# Designing a minibinder for an NAD(P)-binding domain-containing protein

The target is an NAD(P)-binding domain-containing protein from Pseudomonadota.

Target sequence: MQDCGVNRLLVTSTALLFPTDKLLDRILRFVARHNVRNANLMEETIRSSGLEWTIARVGFLNDKASIDYRQAEGSLPEGGGAISRAALANFLLSEAKQSVHVHNVVGISNK

Starting binder: NDLSELEDSEDVVVYQFPVFQPNPVEALRKAPAFVVGKPRSSEMRRVVDKVQNYYLSYLESLLEEYEDKELRKAARKYIREVRKAKRELKKLQ

Co-folded model of the target and the binder:
């Protein structure tokens, strides 16, 4: 039973944690092995907590001005890749207000 | 809208863990870790503190793996900032 003291936690994480068959992604996971290891431990800590958590996994960040994004639970959206910092902030703000993805891992990319 | 409107929230905490970039200097530059909102409950404080420990572990691994002067300078800066944030977290008891 969840604690009635609602404690909403939103975190960003790396899309490198999604399962993949692609050779490039496996190479990137090795190159980024320290980021991947620590992000995985971070996510495990969050998932095992009693908090109302959402984990937003993203690929490369960019500085485009667009705030528009696509999202999918359990994977990056089809054809998805990079996301602007502005769009990521917009997702996090929307999720803070609406709590659509409680206890879910969401992949997010630019439109 | 931006995340600043959540800075005083007692209901929501947002933490940005570093996301991978091909260049680790770009990773630190583009997505530095931060906390938005006030981690009020003991469970939230415990979880945020552990997340900060994993961020420190990542940053320390960069110092161990890379000789690049700019990367090491950035990593040391963020280590200091995370340690400061951990001290501030303890004050929220």
């Amino acid at each position: 039973m969840q604690d009635c003291g609602v404690n909403r936690l939103l975190v960003t994480s790396t899309a490198l944690l999604f399962p993949t068959d692609k050779l490039l992604d496996r190479i990137l996971r090795f190159v980024a092995r320290h980021n991947v290891r620590n992000a995985n431990l971070m996510e495990e800590t969050i998932r095992s907590s009693g908090l109302e958590w959402t984990i937003a996994r993203v690929g490369f960040l960019n500085d485009k001005a667009s705030i528009d994004y696509r999202q999918a639970e359990g994977s990056l959206p089809e054809g998805g890749g990079a996301i602007s910092r502005a769009a990521l902030a917009n997702f996090l703000l929307s999720e803070a207000k609406q709590s659509v993805h409680v206890h879910n891992v969401v992949g997010i990319s630019n439109k | 809208n931006d995340l600043s409107e959540l800075e005083d929230s007692e209901d929501v905490v947002v933490y940005q863990f570093p996301v991978f970039q091909p260049n680790p200097v770009e990773a630190l530059r583009k997505a530095p870790a931060f906390v938005v909102g006030k981690p009020r409950s003991s469970e939230m404080r415990r979880v945020v503190d552990k997340v900060q420990n994993y961020y420190l572990s990542y940053l320390e691994s960069l110092l161990e793996e890379y000789e690049d002067k700019e990367l090491r300078k950035a990593a040391r800066k963020y280590i200091r900032e995370v340690r400061k944030a951990k001290r501030e977290l303890k004050k929220l008891q």

All structures and binding outcomes here are computed predictions, not measurements.

## Step 1

The binder's helical Ser57 hydrogen-bonds to the target's Asn38. What does S57N do?

It comes out level in the prediction, so the starting design remains the parent, the best so far. Asn57 only grazes Asn38, suggesting that this bond contributes little.

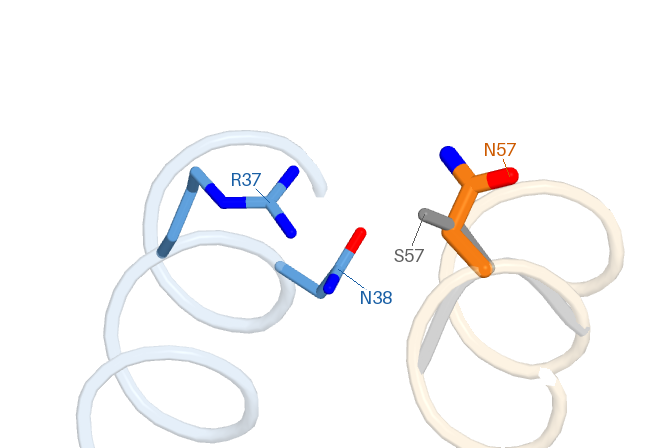
S57N beside Arg37 and Asn38, with the old side chain gray, the new one orange and target residues blue. Only one of the repeated predictions is pictured each time, with dashes for its possible hydrogen bonds; the text goes by what most predictions agree on, which may be fewer bonds.

## Step 2

Binder Asp11 grazes target Val6 and Arg8, Lys30 salt-bridges to target Asp63, and Glu43 hydrogen-bonds to target Gly50's backbone. How do D11Y, K30Y and E43S fare?

The prediction is a tie, and the parent stays. Tyr11 reaches target Gly5, Tyr30 hydrogen-bonds to Asp63, and Ser43 loses the Gly50 bond. Binder Arg29 now salt-bridges to Asp63, perhaps compensating for the lysine.

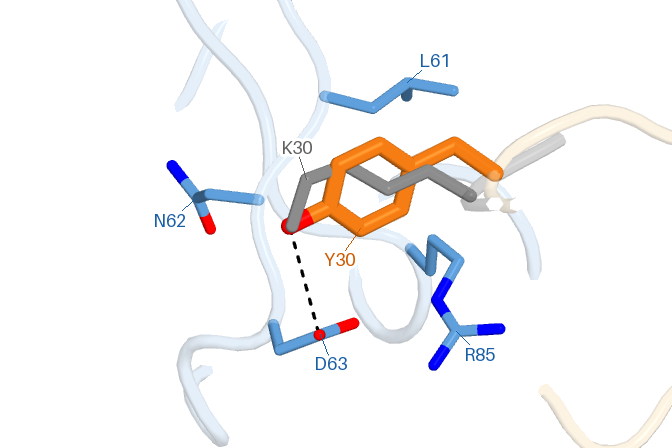
K30Y with target Leu61, Asn62, Asp63 and Arg85.

## Step 3

Along the binder's second helix, Met44 contacts target residues Asn7 to Leu9 and Leu51, Lys50 contacts Thr45, and Tyr58 contacts His34, Asn35 and Asn38. What follows from M44F, K50I and Y58F?

The variant comes out far behind in the prediction and is dropped. Phe44 and Ile50 keep the same neighbors, while Phe58 loses His34 and binder Pro18 loses its backbone bond to Asn35. A rigid ring may fit poorly where flexible methionine sat, but no change is isolated.

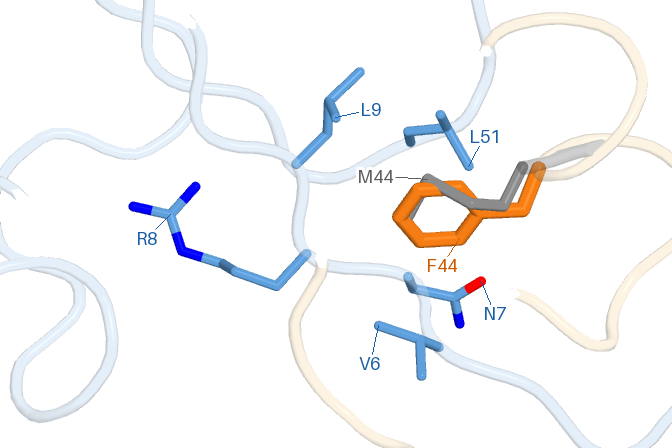
M44F with target Val6, Asn7, Arg8, Leu9 and Leu51.

## Step 4

The binder's loop residue Phe20 nestles among target Leu16, Val31, Ala32 and Phe60. Does adding a hydroxyl through F20Y matter?

The designs come out level in the prediction, leaving the parent in place. Tyr20 keeps those neighbors and adds target Leu28 and a backbone bond to Asn35. Either ring seems to suit this hydrophobic site.

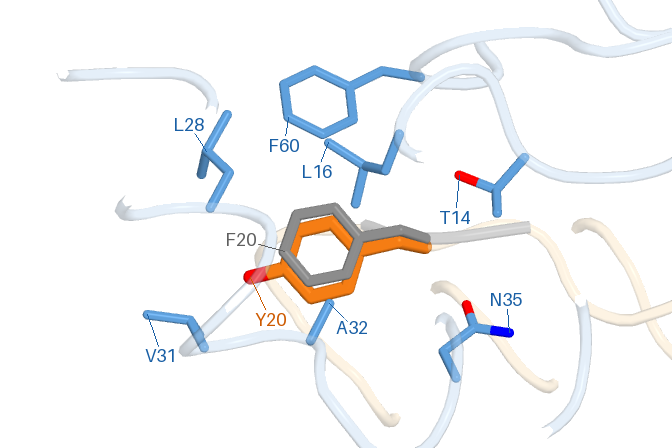
F20Y among target Leu16, Leu28, Val31, Ala32, Asn35 and Phe60.

## Step 5

Binder Asp11 skims target Val6 and Arg8, strand residue Val14 rests on target Leu10, and Glu43 bonds to target Gly50. What about D11E, V14A and E43Q?

The predicted result is about even, and the parent stays. Glu11 remains peripheral, Ala14 scarcely reaches Leu10, and Gln43 bonds to target Ser49's backbone instead. An amide can plausibly replace the acid at this edge.

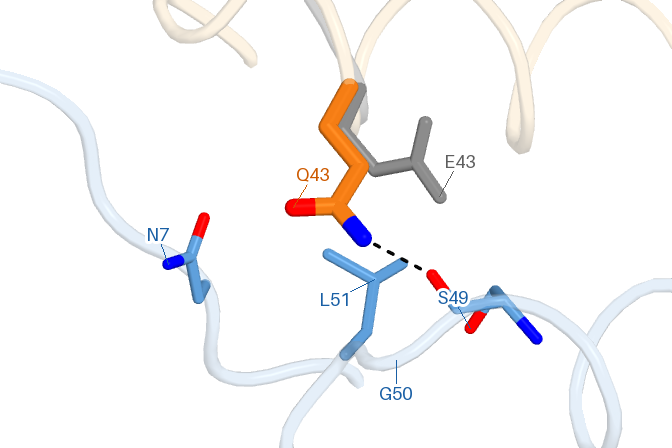
E43Q near target Asn7, Ser49, Gly50 and Leu51.

## Step 6

Binder Lys30 pairs with target Asp63, Ala31 brushes target Leu61, and Tyr58 covers target His34, Asn35 and Asn38. Where do K30H, A31E and Y58I land?

They land level with the parent in the prediction and are not kept. His30 makes no lasting contact, Glu31 stays marginal, and Ile58 loses His34. The Pro18 bond also vanishes, so losing it and the His34 contact probably cannot explain step 3.

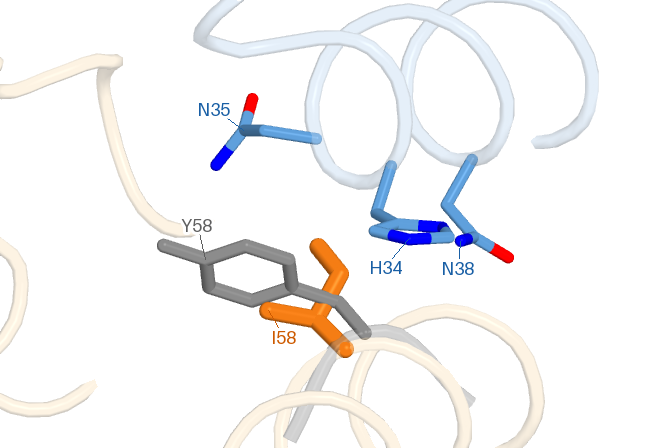
Y58I beside target His34, Asn35 and Asn38.

## Step 7

Ser61, on the binder's second helix, sits against target His34. What is the effect of S61E?

It comes out ahead in the prediction and becomes the parent. Glu61 keeps that contact, hydrogen-bonds to target His34 and Asn38, and forms a salt bridge with Arg37. The longer, negatively charged side chain probably reaches polar partners that serine cannot.

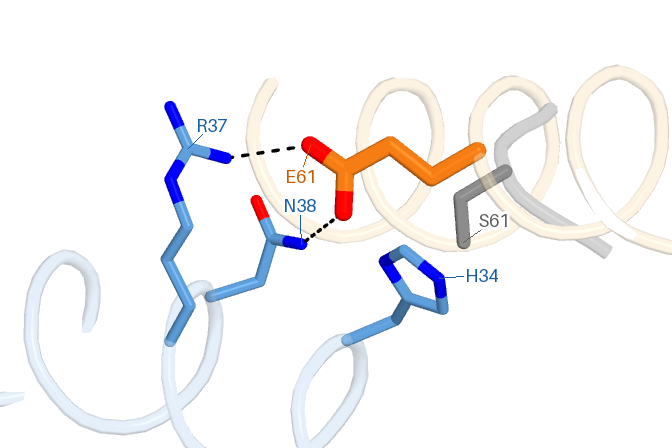
S61E with target His34, Arg37 and Asn38.

## Step 8

Near the binder's N-terminus, Asp2 grazes target Ala89 and Leu93, while Leu3 lies against those and Leu92. Tyr58 contacts target His34, Asn35 and Asn38. How do D2S, L3R and Y58F compare?

This set comes out behind in the prediction and is discarded. Ser2 stays marginal and Phe58 keeps its neighbors, but Arg3 has no stable contact and binder Leu6 loses target Ala96. Placing a charge on a hydrophobic patch is a likely cause, though it is not tested alone.

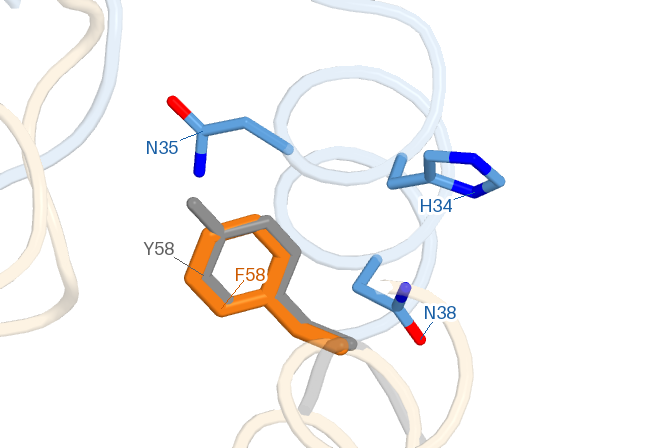
Y58F beside target His34, Asn35 and Asn38.

## Step 9

The binder's helical Val51 touches target Met42 and Ile46. What does V51L bring?

The prediction shows little difference, so the parent stands. Leu51 has the same partners, and binder Tyr54 gains a hydrogen bond to target Thr45. Either aliphatic side chain appears to fit.

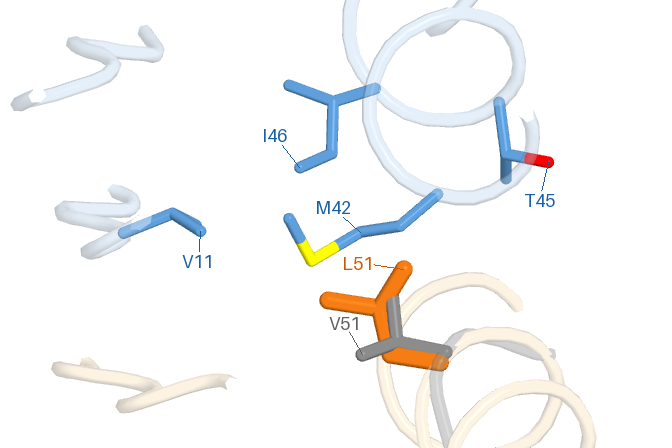
V51L with target Val11, Met42, Thr45 and Ile46.

## Step 10

Binder Asn1 skims target Ile67, Ala86 and Ala89, Tyr15 pairs through its backbone with target Leu10 and Thr12, and Val51 touches target Met42 and Ile46. What happens with N1Q, Y15F and V51L?

Together they come out ahead in the prediction, giving a new parent. Gln1 settles against target Ala89 and Asn90, Phe15 keeps the strand pairing and adds Met42, and Leu51 adds Thr45. Tighter hydrophobic packing around Met42 may help. Since V51L alone is level, the gain seems to need at least one of the other changes.

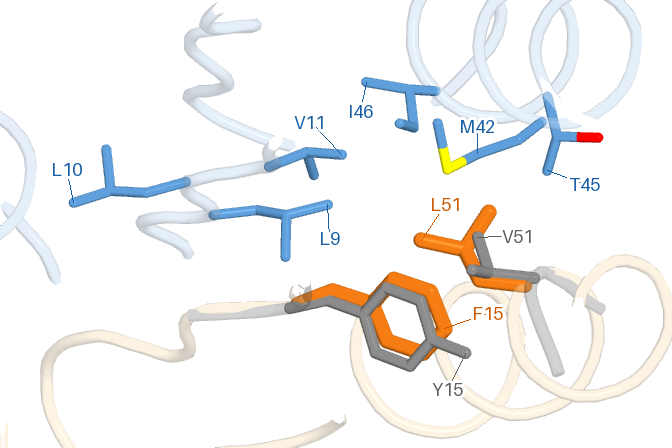
Y15F and V51L with target Leu9, Leu10, Val11, Met42, Thr45 and Ile46.

## Step 11

Val19, in a binder loop, contacts target Thr14 and Val58. How does V19I perform?

It comes out level in the prediction and is not adopted. Ile19 touches target Thr12, Ser13, Val58 and Leu61, but binder Phe20 loses target Leu16 and its backbone bond to Asn35. These shifts may cancel out.

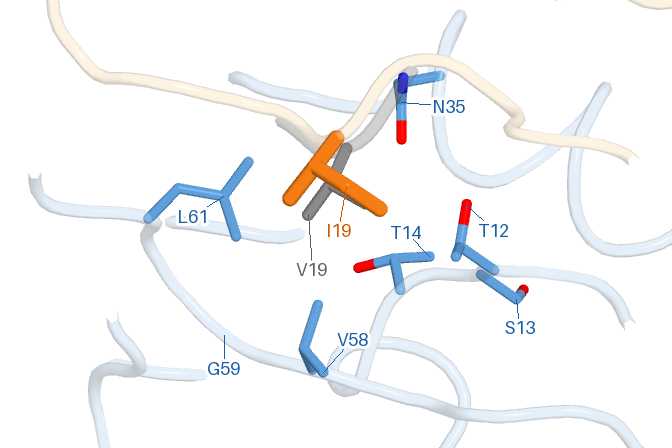
V19I among target Thr12, Ser13, Thr14, Val58 and Leu61.

## Step 12

Binder Val19 meets target Thr14 and Val58, while Glu43 and Ser57 hydrogen-bond to target Gly50 and Asn38, respectively. What comes of V19I, E43L and S57N?

The variant ties in the prediction, and the parent continues. Ile19 contacts target Thr12, Val58 and Leu61, and Asn57 bonds to Asn38. Leu43 rests on target Leu51 without the Gly50 bond, which appears dispensable.

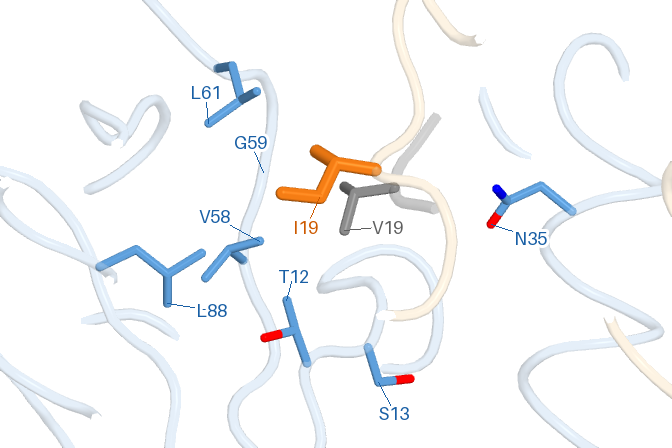
V19I near target Thr12, Ser13, Val58 and Leu61.

## Step 13

The binder's Tyr58 spans target His34, Asn35 and Asn38. What does Y58H do there?

The two come out level in the prediction, so tyrosine stays. His58 contacts only Asn35 and hydrogen-bonds to it, while binder Glu61 loses its bond to His34. The new bond may offset those losses.

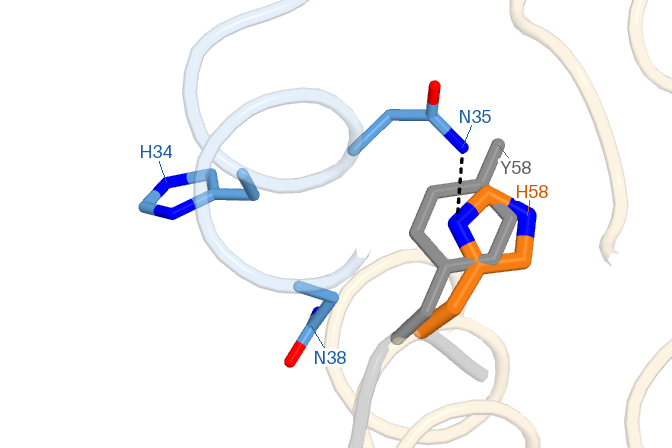
Y58H beside target His34, Asn35 and Asn38.

## Step 14

Binder strand residue Gln16 brushes target Thr12 and Leu92, Val19 touches target Thr14 and Val58, and Arg46 has no regular partner. How do Q16H, V19I and R46K fare?

They come out behind in the prediction and are dropped. His16 gains a hydrogen bond to Thr12, Ile19 contacts target Val58 and Leu61, and Lys46 remains unengaged. The contacts do not explain the decline. V19I alone is level, pointing to the other changes or the combination.

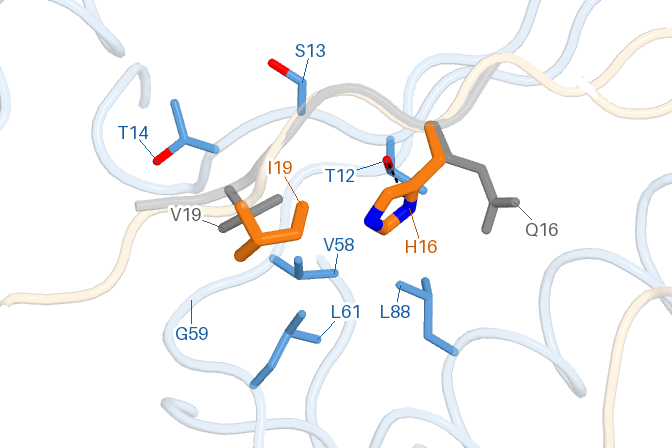
V19I and Q16H near target Thr12, Thr14, Val58 and Leu61.

## Step 15

The binder's loop residue Val36 makes no persistent contact with the target. What is the result of V36I?

It draws level in the prediction, and the parent is retained. Ile36 also stays clear of the target, which probably leaves its extra bulk little to contribute.

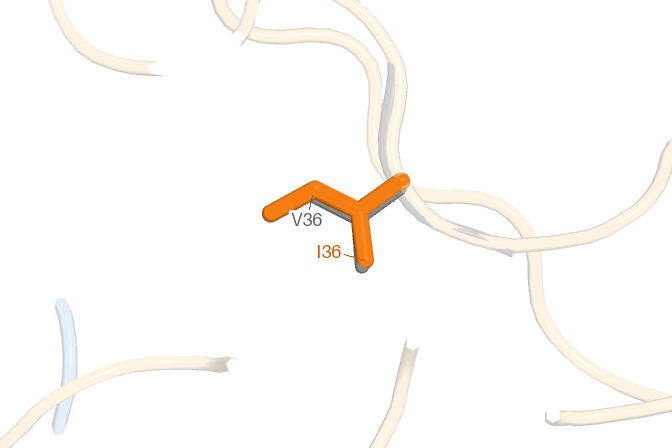
V36I, with no target residue close enough to be drawn.

## Step 16

Binder Gln21 touches target Phe60 and hydrogen-bonds to target Leu61's backbone, while Glu43 and Ser57 bond to target Gly50 and Asn38. Where do Q21D, E43L and S57N leave the design?

It comes out level in the prediction, so the parent holds. Asp21 only grazes Phe60, Leu43 keeps target Leu51, and Asn57 keeps the Asn38 bond. The lost bonds to Leu61 and Gly50 seem inessential.

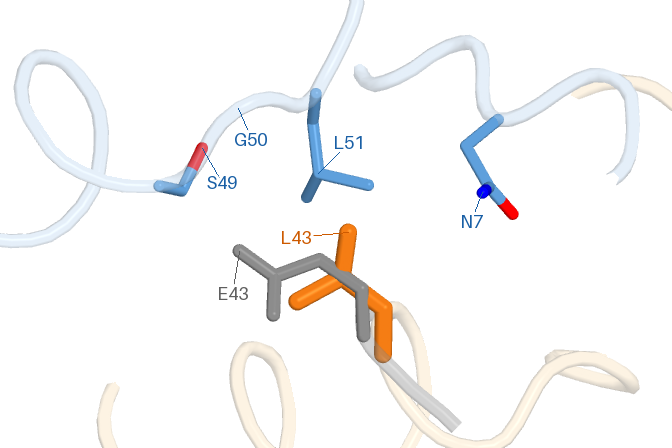
E43L near target Asn7, Ser49, Gly50 and Leu51.

## What the predictions favor

The best design carries S61E, N1Q, Y15F and V51L. It comes out ahead of the start in the prediction, with a confidently modelled interface.

Final binder: QDLSELEDSEDVVVFQFPVFQPNPVEALRKAPAFVVGKPRSSEMRRVVDKLQNYYLSYLEELLEEYEDKELRKAARKYIREVRKAKRELKKLQ

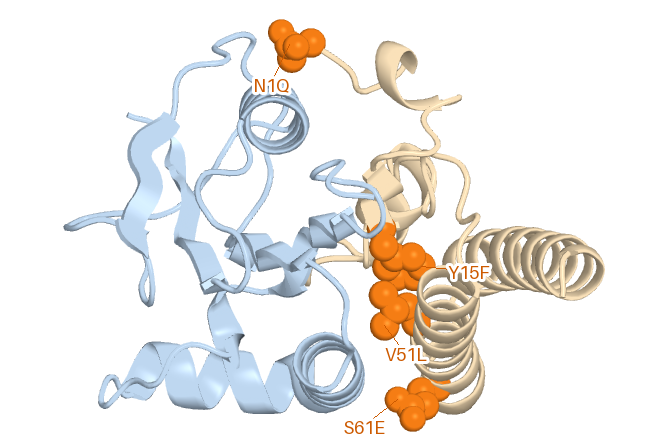
The final complex, with the target pale blue, the binder pale orange and the changed side chains as orange spheres.

The modelled interface rests on backbone pairing of binder Val13 and Phe15 with target Arg8, Leu10 and Thr12, flanked by hydrophobic side chains. Binder Leu3 and Leu6 cover the target's Leu93 patch, and Phe15, Phe17, Leu51 and Tyr54 surround target Met42. Binder Met44 lies against target Leu9 and Leu51, and an aromatic ring at position 20 suits the site by target Val31 and Phe60.

The clearest single preference is glutamate at binder position 61, facing target His34, Arg37 and Asn38. Positions 19, 30, 43 and 57 tolerate the alternatives tried.

The predictions favor avoiding the combinations in steps 3, 8 and 14. Phe44, Arg3 and His16 are suspects, though none is isolated. Phe58 appears in two of those sets, yet isoleucine and histidine are tolerated there. Added contacts alone do not reliably improve predicted binding.